Designing a nanobody against an Acidithiobacillus ferrivorans carrier domain-containing protein

The starting design is a nanobody that sits against a largely helical face of its target, a carrier domain-containing protein from Acidithiobacillus ferrivorans.

Starting design: QVQLQESGGGLEQPGGSLRLSCATSGVDDDNTYFGWYRQAPGKQRELVATFFRGEVLIYADFVEGRFTISRDNAKNTVYLQMNGLRPEDTAVYYCHAIVVDDPRDRLYNYWGQGTQVTVSS

Target, possibly one domain of the full protein: MSIPEDLRTTVLTSVANFLGGNPAAIKPESNLEEDLQLDSTDIVDIFVDLEKKLKISLTGVKFADLKTVNGLIEAVAARMPELLA

Predicted starting complex, target first:
């Protein structure tokens, strides 16, 4: 049931990098577009970065699931075969 | 040099169809994500679809099954098949690519010039 802290940290770091280094302002409930000012291009870039760094496929993710930081973390966690095994 | 050139836009009636094309060059499909975005007057550019290595990554919610992204590797062309067009689909549509540069740990974004789609009300 638990998502590893290393995974959470990896996702938060990727988001923070696109924000220009303000990781302390990132909360689990933060809305990627409304609160963090990330447009859909930024969100796709973060997604690609995570696929590359974590060596996973995020194929088939629904954009509605990517509204918040928690949503992004959960989408990644659901596609980590090592975590699910 | 990565180059993206859109074509196929035009004027359509509600319920009509269009197929947009994006000629691509200077890319390797193994490290390139393709996509379509759109921008209506006075609105932010928004994702329509993203595609990587033969599979769709994301369709935007507003697509509602009406649009299909695809790529013909032999023709180096990305397509957006648009069916069931509505007046709110009126926008400039942009071809987009993200090239992954693993040695430099960087993502590079490339954009086409855009093609206008107009759906009469």
């Amino acid at each position: 049931m638990s998502i590893p802290e290393d995974l959470r940290t990896t996702v938060l770091t990727s988001v923070a990098n696109f924000l220009g280094g303000n990781p302390a302002a990132i909360k689990p409930e933060s809305n990627l577009e409304e609160d963090l000012q990330l447009d859909s291009t930024d969100i796709v870039d973060i997604f690609v970065d995570l696929e590359k760094k974590l060596k996973i496929s995020l194929t088939g993710v629904k954009f509605a699931d990517l509204k918040t930081v928690n949503g992004l973390i959960e989408a990644v966690a659901a596609r980590m075969p090592e975590l699910l095994a | 040099q990565v180059q993206l050139q859109e074509s196929g836009g035009g004027l359509e009636q509600p319920g009509g169809s269009l197929r947009l094309s994006c000629a691509t060059s200077g890319v390797d499909d193994d490290n390139t994500y393709f996509g379509w975005y759109r921008q209506a007057p006075g609105k932010q550019r928004e994702l329509v679809a993203t595609f990587f290595r033969g599979e769709v990554l994301i369709y935007a919610d507003f697509v509602e099954g009406r649009f299909t992204i695809s790529r013909d590797n032999a023709k180096n062309t990305v397509y957006l098949q648009m069916n069931g067009l509505r007046p709110e689909d009126t926008a400039v549509y942009y071809c987009h690519a993200i090239v992954v540069d693993d040695p430099r740990d960087r993502l590079y974004n490339y954009w086409g010039q855009g093609t206008q789609v107009t759906v009469s009300s």

Residues are numbered sequentially along each chain, not by an antibody scheme. The binder's CDR1 meets target Val48 and Glu51, CDR2 follows the target loop around Thr59 to Val61, and CDR3 lies along the target helix from Asp45 to Lys52. Framework residues cover target Ser40, Thr41 and Val44. All structures and effects on binding are computed rather than measured, with each outcome reflecting how a structure prediction model rates the interface.

1. Problem: How does Tyr33Ile/Ile98Leu compare with the starting design? Solution: It scores far below, so the start remains the working design. Tyr33 in CDR1 rests against target Val48 and hydrogen-bonds to target Glu51, while Ile98 in CDR3 touches target Asp45 and Val48. The variant cannot be placed reliably, so its contacts are unknown and neither substitution can be singled out.

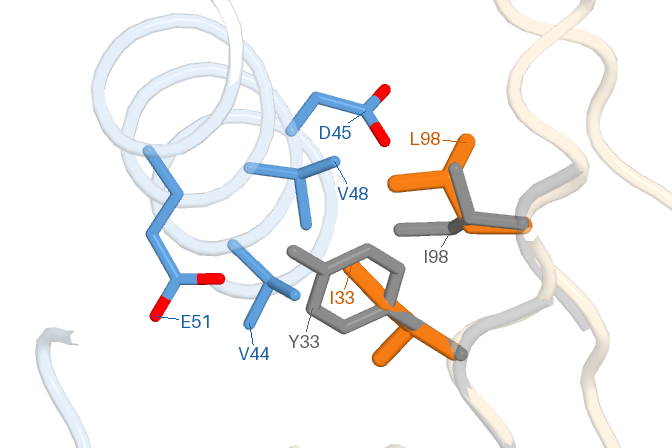
Tyr33Ile/Ile98Leu laid onto the earlier pose, with old side chains gray, new ones orange and target Val44, Asp45, Val48 and Glu51 blue. Here and below, any dashes link polar atoms that lie close in one sampled model; the text follows the consensus of the predictions, so the two can differ.

2. Problem: What follows from Tyr33Gln/Glu55Leu? Solution: The modelled interface deteriorates sharply. The variant gives up both the aromatic ring beside target Val48 and the CDR2 glutamate that hydrogen-bonds to target Thr59. Either loss could matter, but no dependable pose shows what the replacements do.

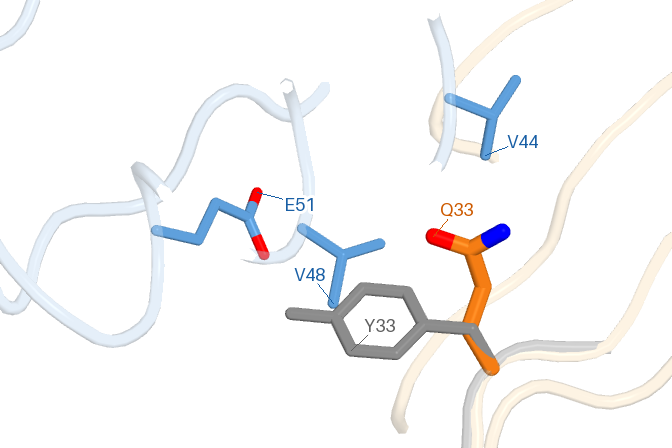
Tyr33Gln laid onto the earlier pose, beside target Val44, Val48 and Glu51.

3. Problem: How does Ile58Phe/His96Ser fare? Solution: It scores about level and is not kept. In CDR2, Phe58 retains isoleucine's contacts with target Phe47, Val61 and Phe63 and also reaches target Leu66. In CDR3, Ser96 loses histidine's faint touch on target Thr41. Elsewhere, binder Leu57 and Ile98 lose contact with target Thr59 and Asp45, respectively, so gains and losses may cancel.

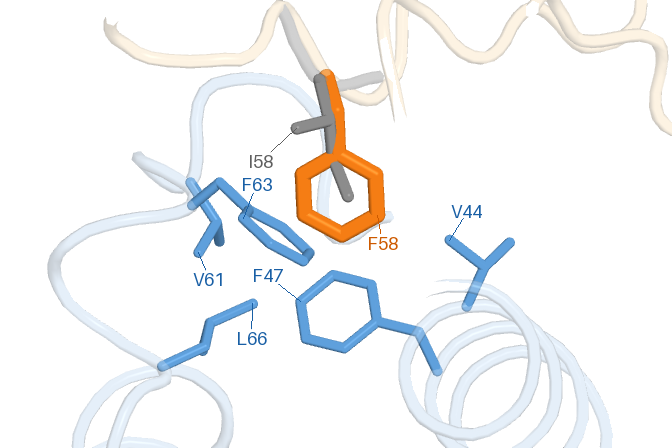
Ile58Phe among target Val44, Phe47, Val61, Phe63 and Leu66.

4. Problem: What does Phe52Tyr/Ile98Met do? Solution: It is predicted to weaken binding. Phe52 in CDR2 only grazes target Glu51, whereas Ile98 lies against target Asp45 and Val48. The variant adds a hydroxyl to the former and makes the latter more flexible, but its placement is too uncertain for contacts to explain the decline.

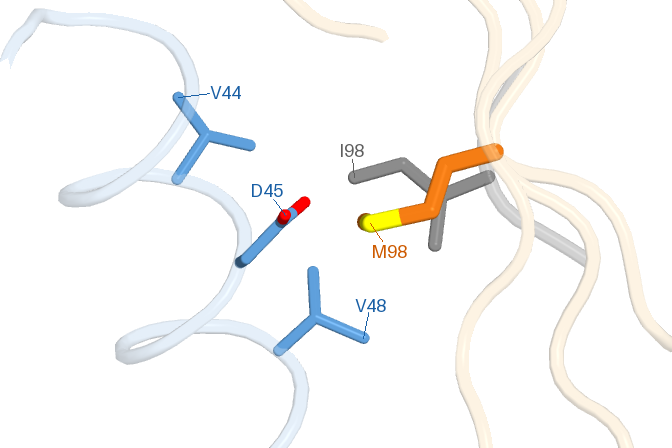
Ile98Met beside target Val44, Asp45 and Val48.

5. Problem: What is the effect of Phe52Arg? Solution: The modelled interface improves, and this variant becomes the working design. Where phenylalanine hardly reaches target Glu51, arginine forms a salt bridge with it and hydrogen-bonds to target Ser57. A long, positively charged side chain appears to suit this polar spot better than a hydrophobic ring.

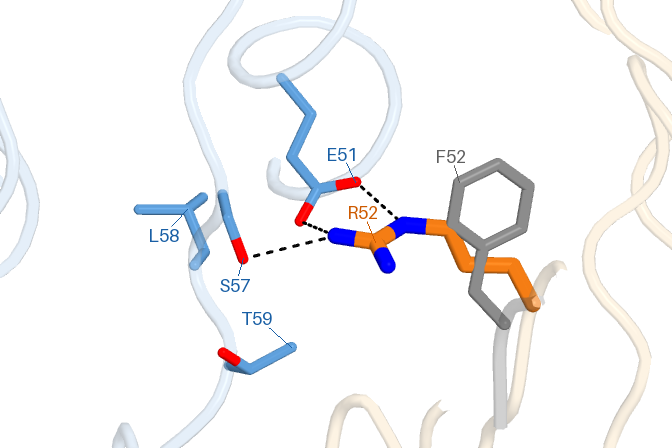
Phe52Arg with target Glu51, Ser57, Leu58 and Thr59.

6. Problem: How does Tyr33Phe compare with the working design? Solution: Predicted binding is essentially unchanged, and tyrosine stays. Without the hydroxyl, the side chain loses its hydrogen bond and packing with target Glu51 but still rests on target Val48. That hydrogen bond therefore seems dispensable here.

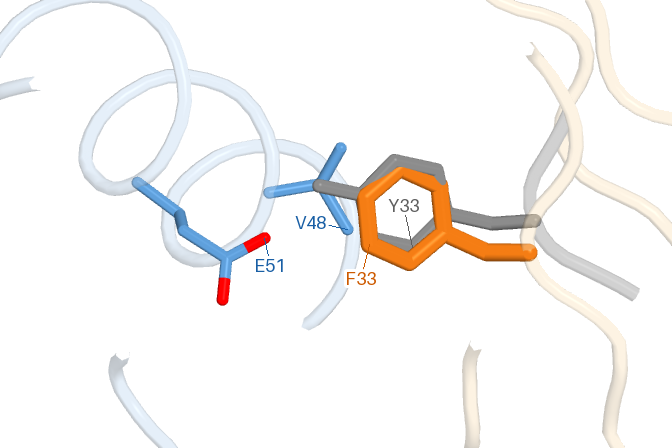
Tyr33Phe beside target Val48 and Glu51.

7. Problem: What follows from Arg52Phe/Arg53Asn? Solution: The variant scores below the working design. Restoring Phe52 trades the bonds to target Glu51 and Ser57 for a glancing touch on target Lys52. Binder position 53 makes no lasting contact with either side chain. Losing Arg52 is the likelier cause, in keeping with variant 5.

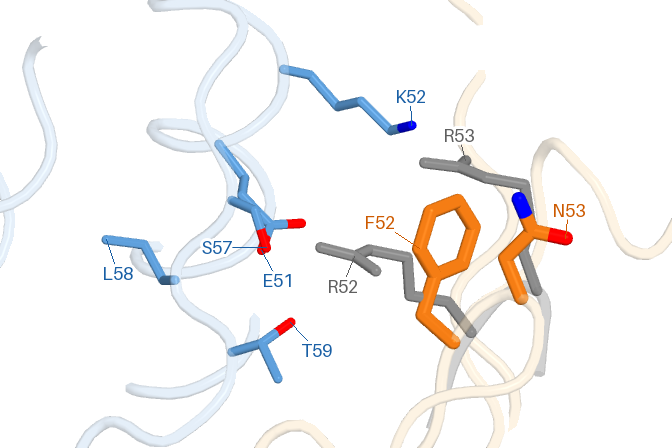
Arg52Phe/Arg53Asn with target Glu51, Lys52, Ser57, Leu58 and Thr59.

8. Problem: What does Asn109Leu do? Solution: It is predicted to weaken binding greatly. Asn109 in CDR3 hydrogen-bonds to target Asp45, which leucine merely brushes. Leucine is similar in size but has no side-chain donor, so it probably leaves the carboxylate without an important partner.

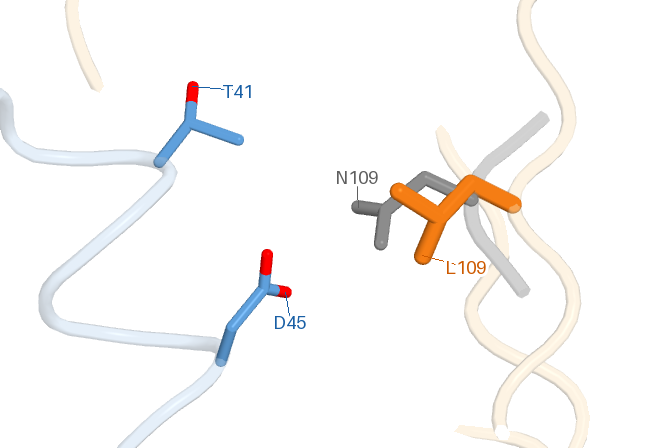
Asn109Leu near target Thr41 and Asp45.

9. Problem: How does Leu57Ile/Ile98Arg fare? Solution: The modelled interface deteriorates. In CDR2, Ile57 keeps leucine's contacts with target Phe47 and Thr59, loses target Leu58 and makes a backbone hydrogen bond to target Gly60. Where Ile98 touches only target Val48, arginine adds target Val44 and a salt bridge to target Asp45. The contacts do not readily explain the decline, and a new salt bridge evidently guarantees no overall gain.

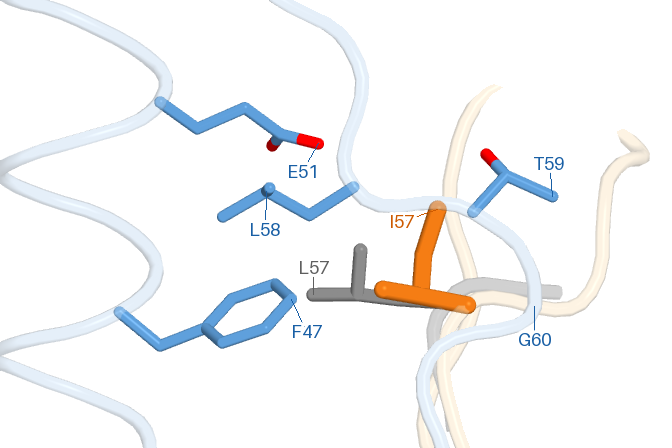
Leu57Ile with target Phe47, Glu51, Leu58, Thr59 and Gly60.

10. Problem: What is the effect of Tyr33Met/Ile98Pro? Solution: The pair scores far below the working design. Both original residues lean on target Val48, and the variant has no trustworthy pose. Methionine removes the aromatic ring, while proline restricts the backbone and may distort the base of CDR3. Their effects cannot be separated.

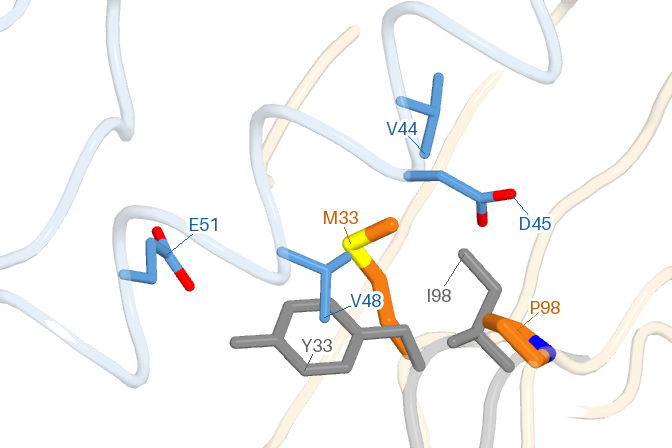
Tyr33Met/Ile98Pro laid onto the earlier pose, beside target Val44, Asp45, Val48 and Glu51.

11. Problem: What follows from Asp102Trp? Solution: The substitution is predicted to weaken binding. Asp102 in CDR3 only skims target Lys52, while tryptophan packs against it. The added contact may fail to make up for losing a negative charge near that lysine.

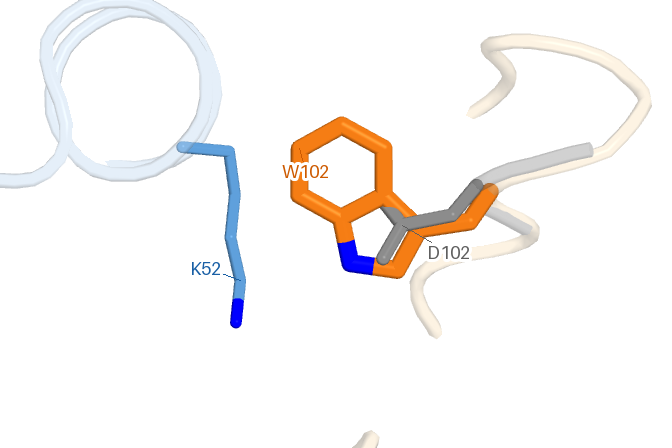
Asp102Trp beside target Lys52.

12. Problem: How does Leu57Ala/Leu107Tyr compare with the working design? Solution: It scores below. Ala57 touches target Phe47 and makes a backbone hydrogen bond to target Gly60, but lacks leucine's packing with target Leu58 and Thr59. In CDR3, Tyr107 keeps target Val48 and Asp49 but loses target Asp45. Reduced packing at either site could be responsible.

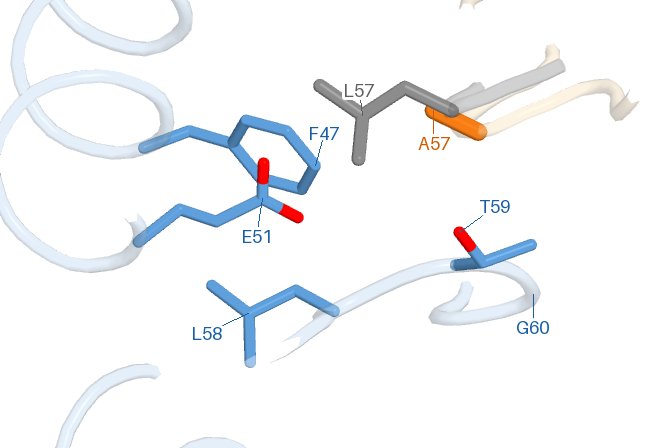
Leu57Ala with target Phe47, Glu51, Leu58, Thr59 and Gly60.

13. Problem: What does Arg104Thr do? Solution: It is predicted to strengthen binding and joins Phe52Arg in the working design. Neither side chain at this CDR3 position touches the target consistently. However, binder Asp105 no longer sits close to the similarly charged target Asp49, so the substitution may ease repulsion indirectly by changing how the loop lies.

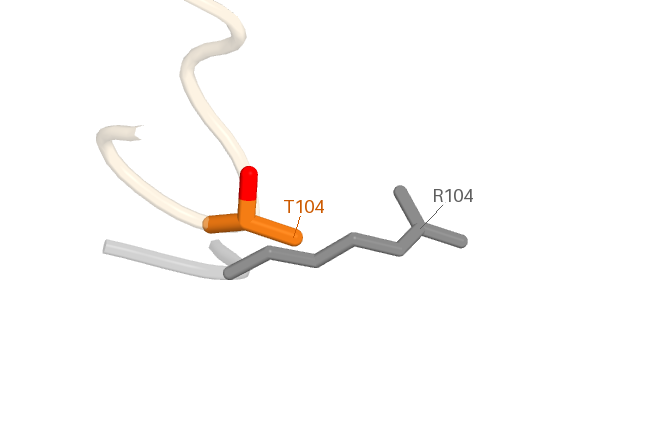
Arg104Thr, with no target residue near enough to be drawn.

14. Problem: How does Glu55Asn/Leu57Tyr fare? Solution: The modelled interface deteriorates severely. Beforehand, Glu55 rests on target Thr59, and the Leu57 backbone pairs with target Gly60 and Val61. Neither replacement holds a steady contact, the binder shifts, and its Thr50 leaves target Val44. Tyrosine may be too bulky for the backbone pairing, although Asn55 could also contribute.

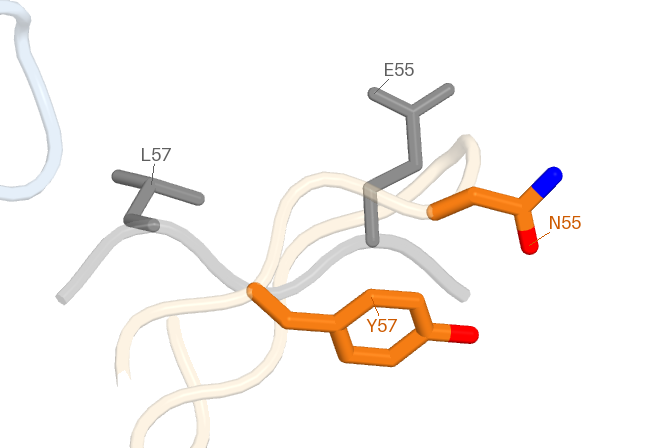
Glu55Asn/Leu57Tyr, with the old binder laid onto the new pose and no target residue near enough to be drawn.

15. Problem: What is the effect of Ile58Leu/Asp105Leu? Solution: The variant scores above the working design, and both substitutions are carried forward. Leu58 keeps isoleucine's contacts with target Val44, Phe47, Val61 and Leu66, though not Phe63. Asp105 only grazes target Lys52, whereas Leu105 lies against target Lys53. The gain could reflect a better hydrophobic fit at position 58, the change at 105, or both.

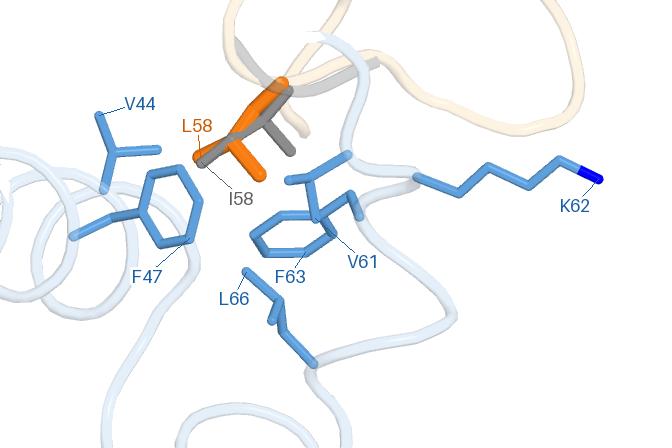
Ile58Leu among target Val44, Phe47, Val61, Lys62, Phe63 and Leu66.

16. Problem: What follows from Leu105Ser? Solution: The modelled interface holds about steady, and leucine stays. Serine gives up the contact with target Lys53 at little apparent cost. This suggests that the previous gain owes more to Leu58 or to removing Asp105 than to packing by Leu105.

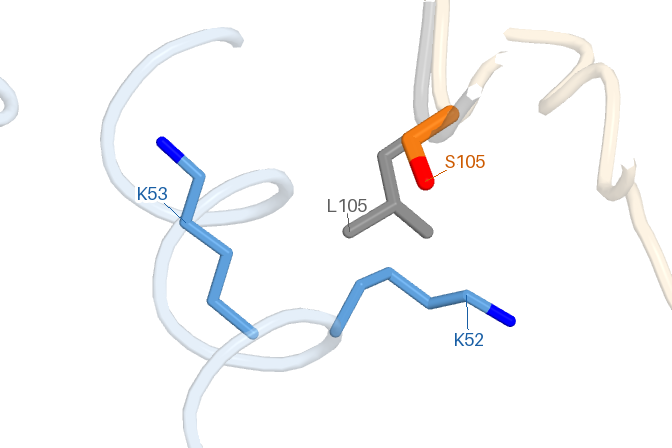
Leu105Ser near target Lys52 and Lys53.

17. Problem: How does Tyr33Ile fare by itself? Solution: It is predicted to weaken binding greatly. Tyrosine spans target Val48, Glu51 and Lys52, but isoleucine reaches only Val48. Binder Val56 and Leu57 lose backbone bonds to target Gly60 and Val61, respectively. Binder Leu58 exchanges target Val44 for Phe63, and binder Asp61 picks up target Ala64. Since phenylalanine is tolerated in variant 6, the aromatic ring probably helps seat the wider interface.

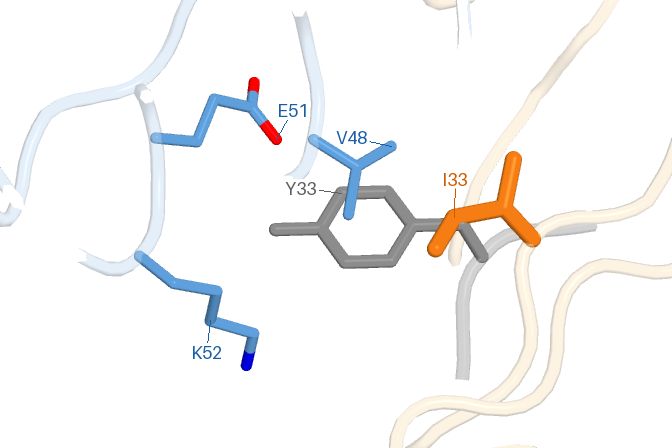
Tyr33Ile beside target Val48, Glu51 and Lys52.

The best design overall is variant 15, carrying Phe52Arg/Ile58Leu/Arg104Thr/Asp105Leu. It scores far above the start, and its interface is predicted with moderate confidence.

Final design: QVQLQESGGGLEQPGGSLRLSCATSGVDDDNTYFGWYRQAPGKQRELVATFRRGEVLLYADFVEGRFTISRDNAKNTVYLQMNGLRPEDTAVYYCHAIVVDDPTLRLYNYWGQGTQVTVSS

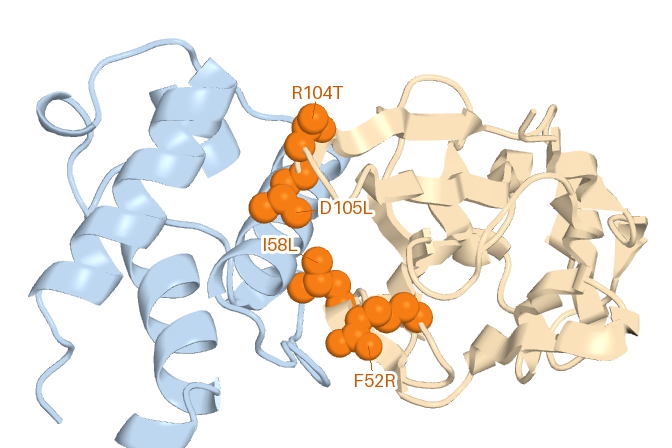
The final complex, with the target pale blue, the binder pale orange and the side chains that differ from the start as orange spheres.

Along the target helix, the predictions favor an aromatic ring at binder position 33 over target Val48, arginine at 52 facing target Glu51, and asparagine at 109 bonding to target Asp45. Aspartate at 102, which forms a salt bridge with target Lys52 in the final model, is preferred to tryptophan. Binder Ile98 and Leu107 add aliphatic packing on target Val48, although neither is tested alone.

Along the target loop, the favored model pairs the backbone of binder Val56, Leu57 and Tyr59 with target Gly60, Val61 and Phe63, and sets binder Leu58 in the neighboring hydrophobic patch. Uncharged side chains appear to suit binder positions 104 and 105, with leucine and serine about equal at 105. The predictions argue against removing the ring at 33 or making 52 or 109 hydrophobic. More tentatively, they discourage replacing Leu57 or Ile98, since every paired substitution involving either scores lower.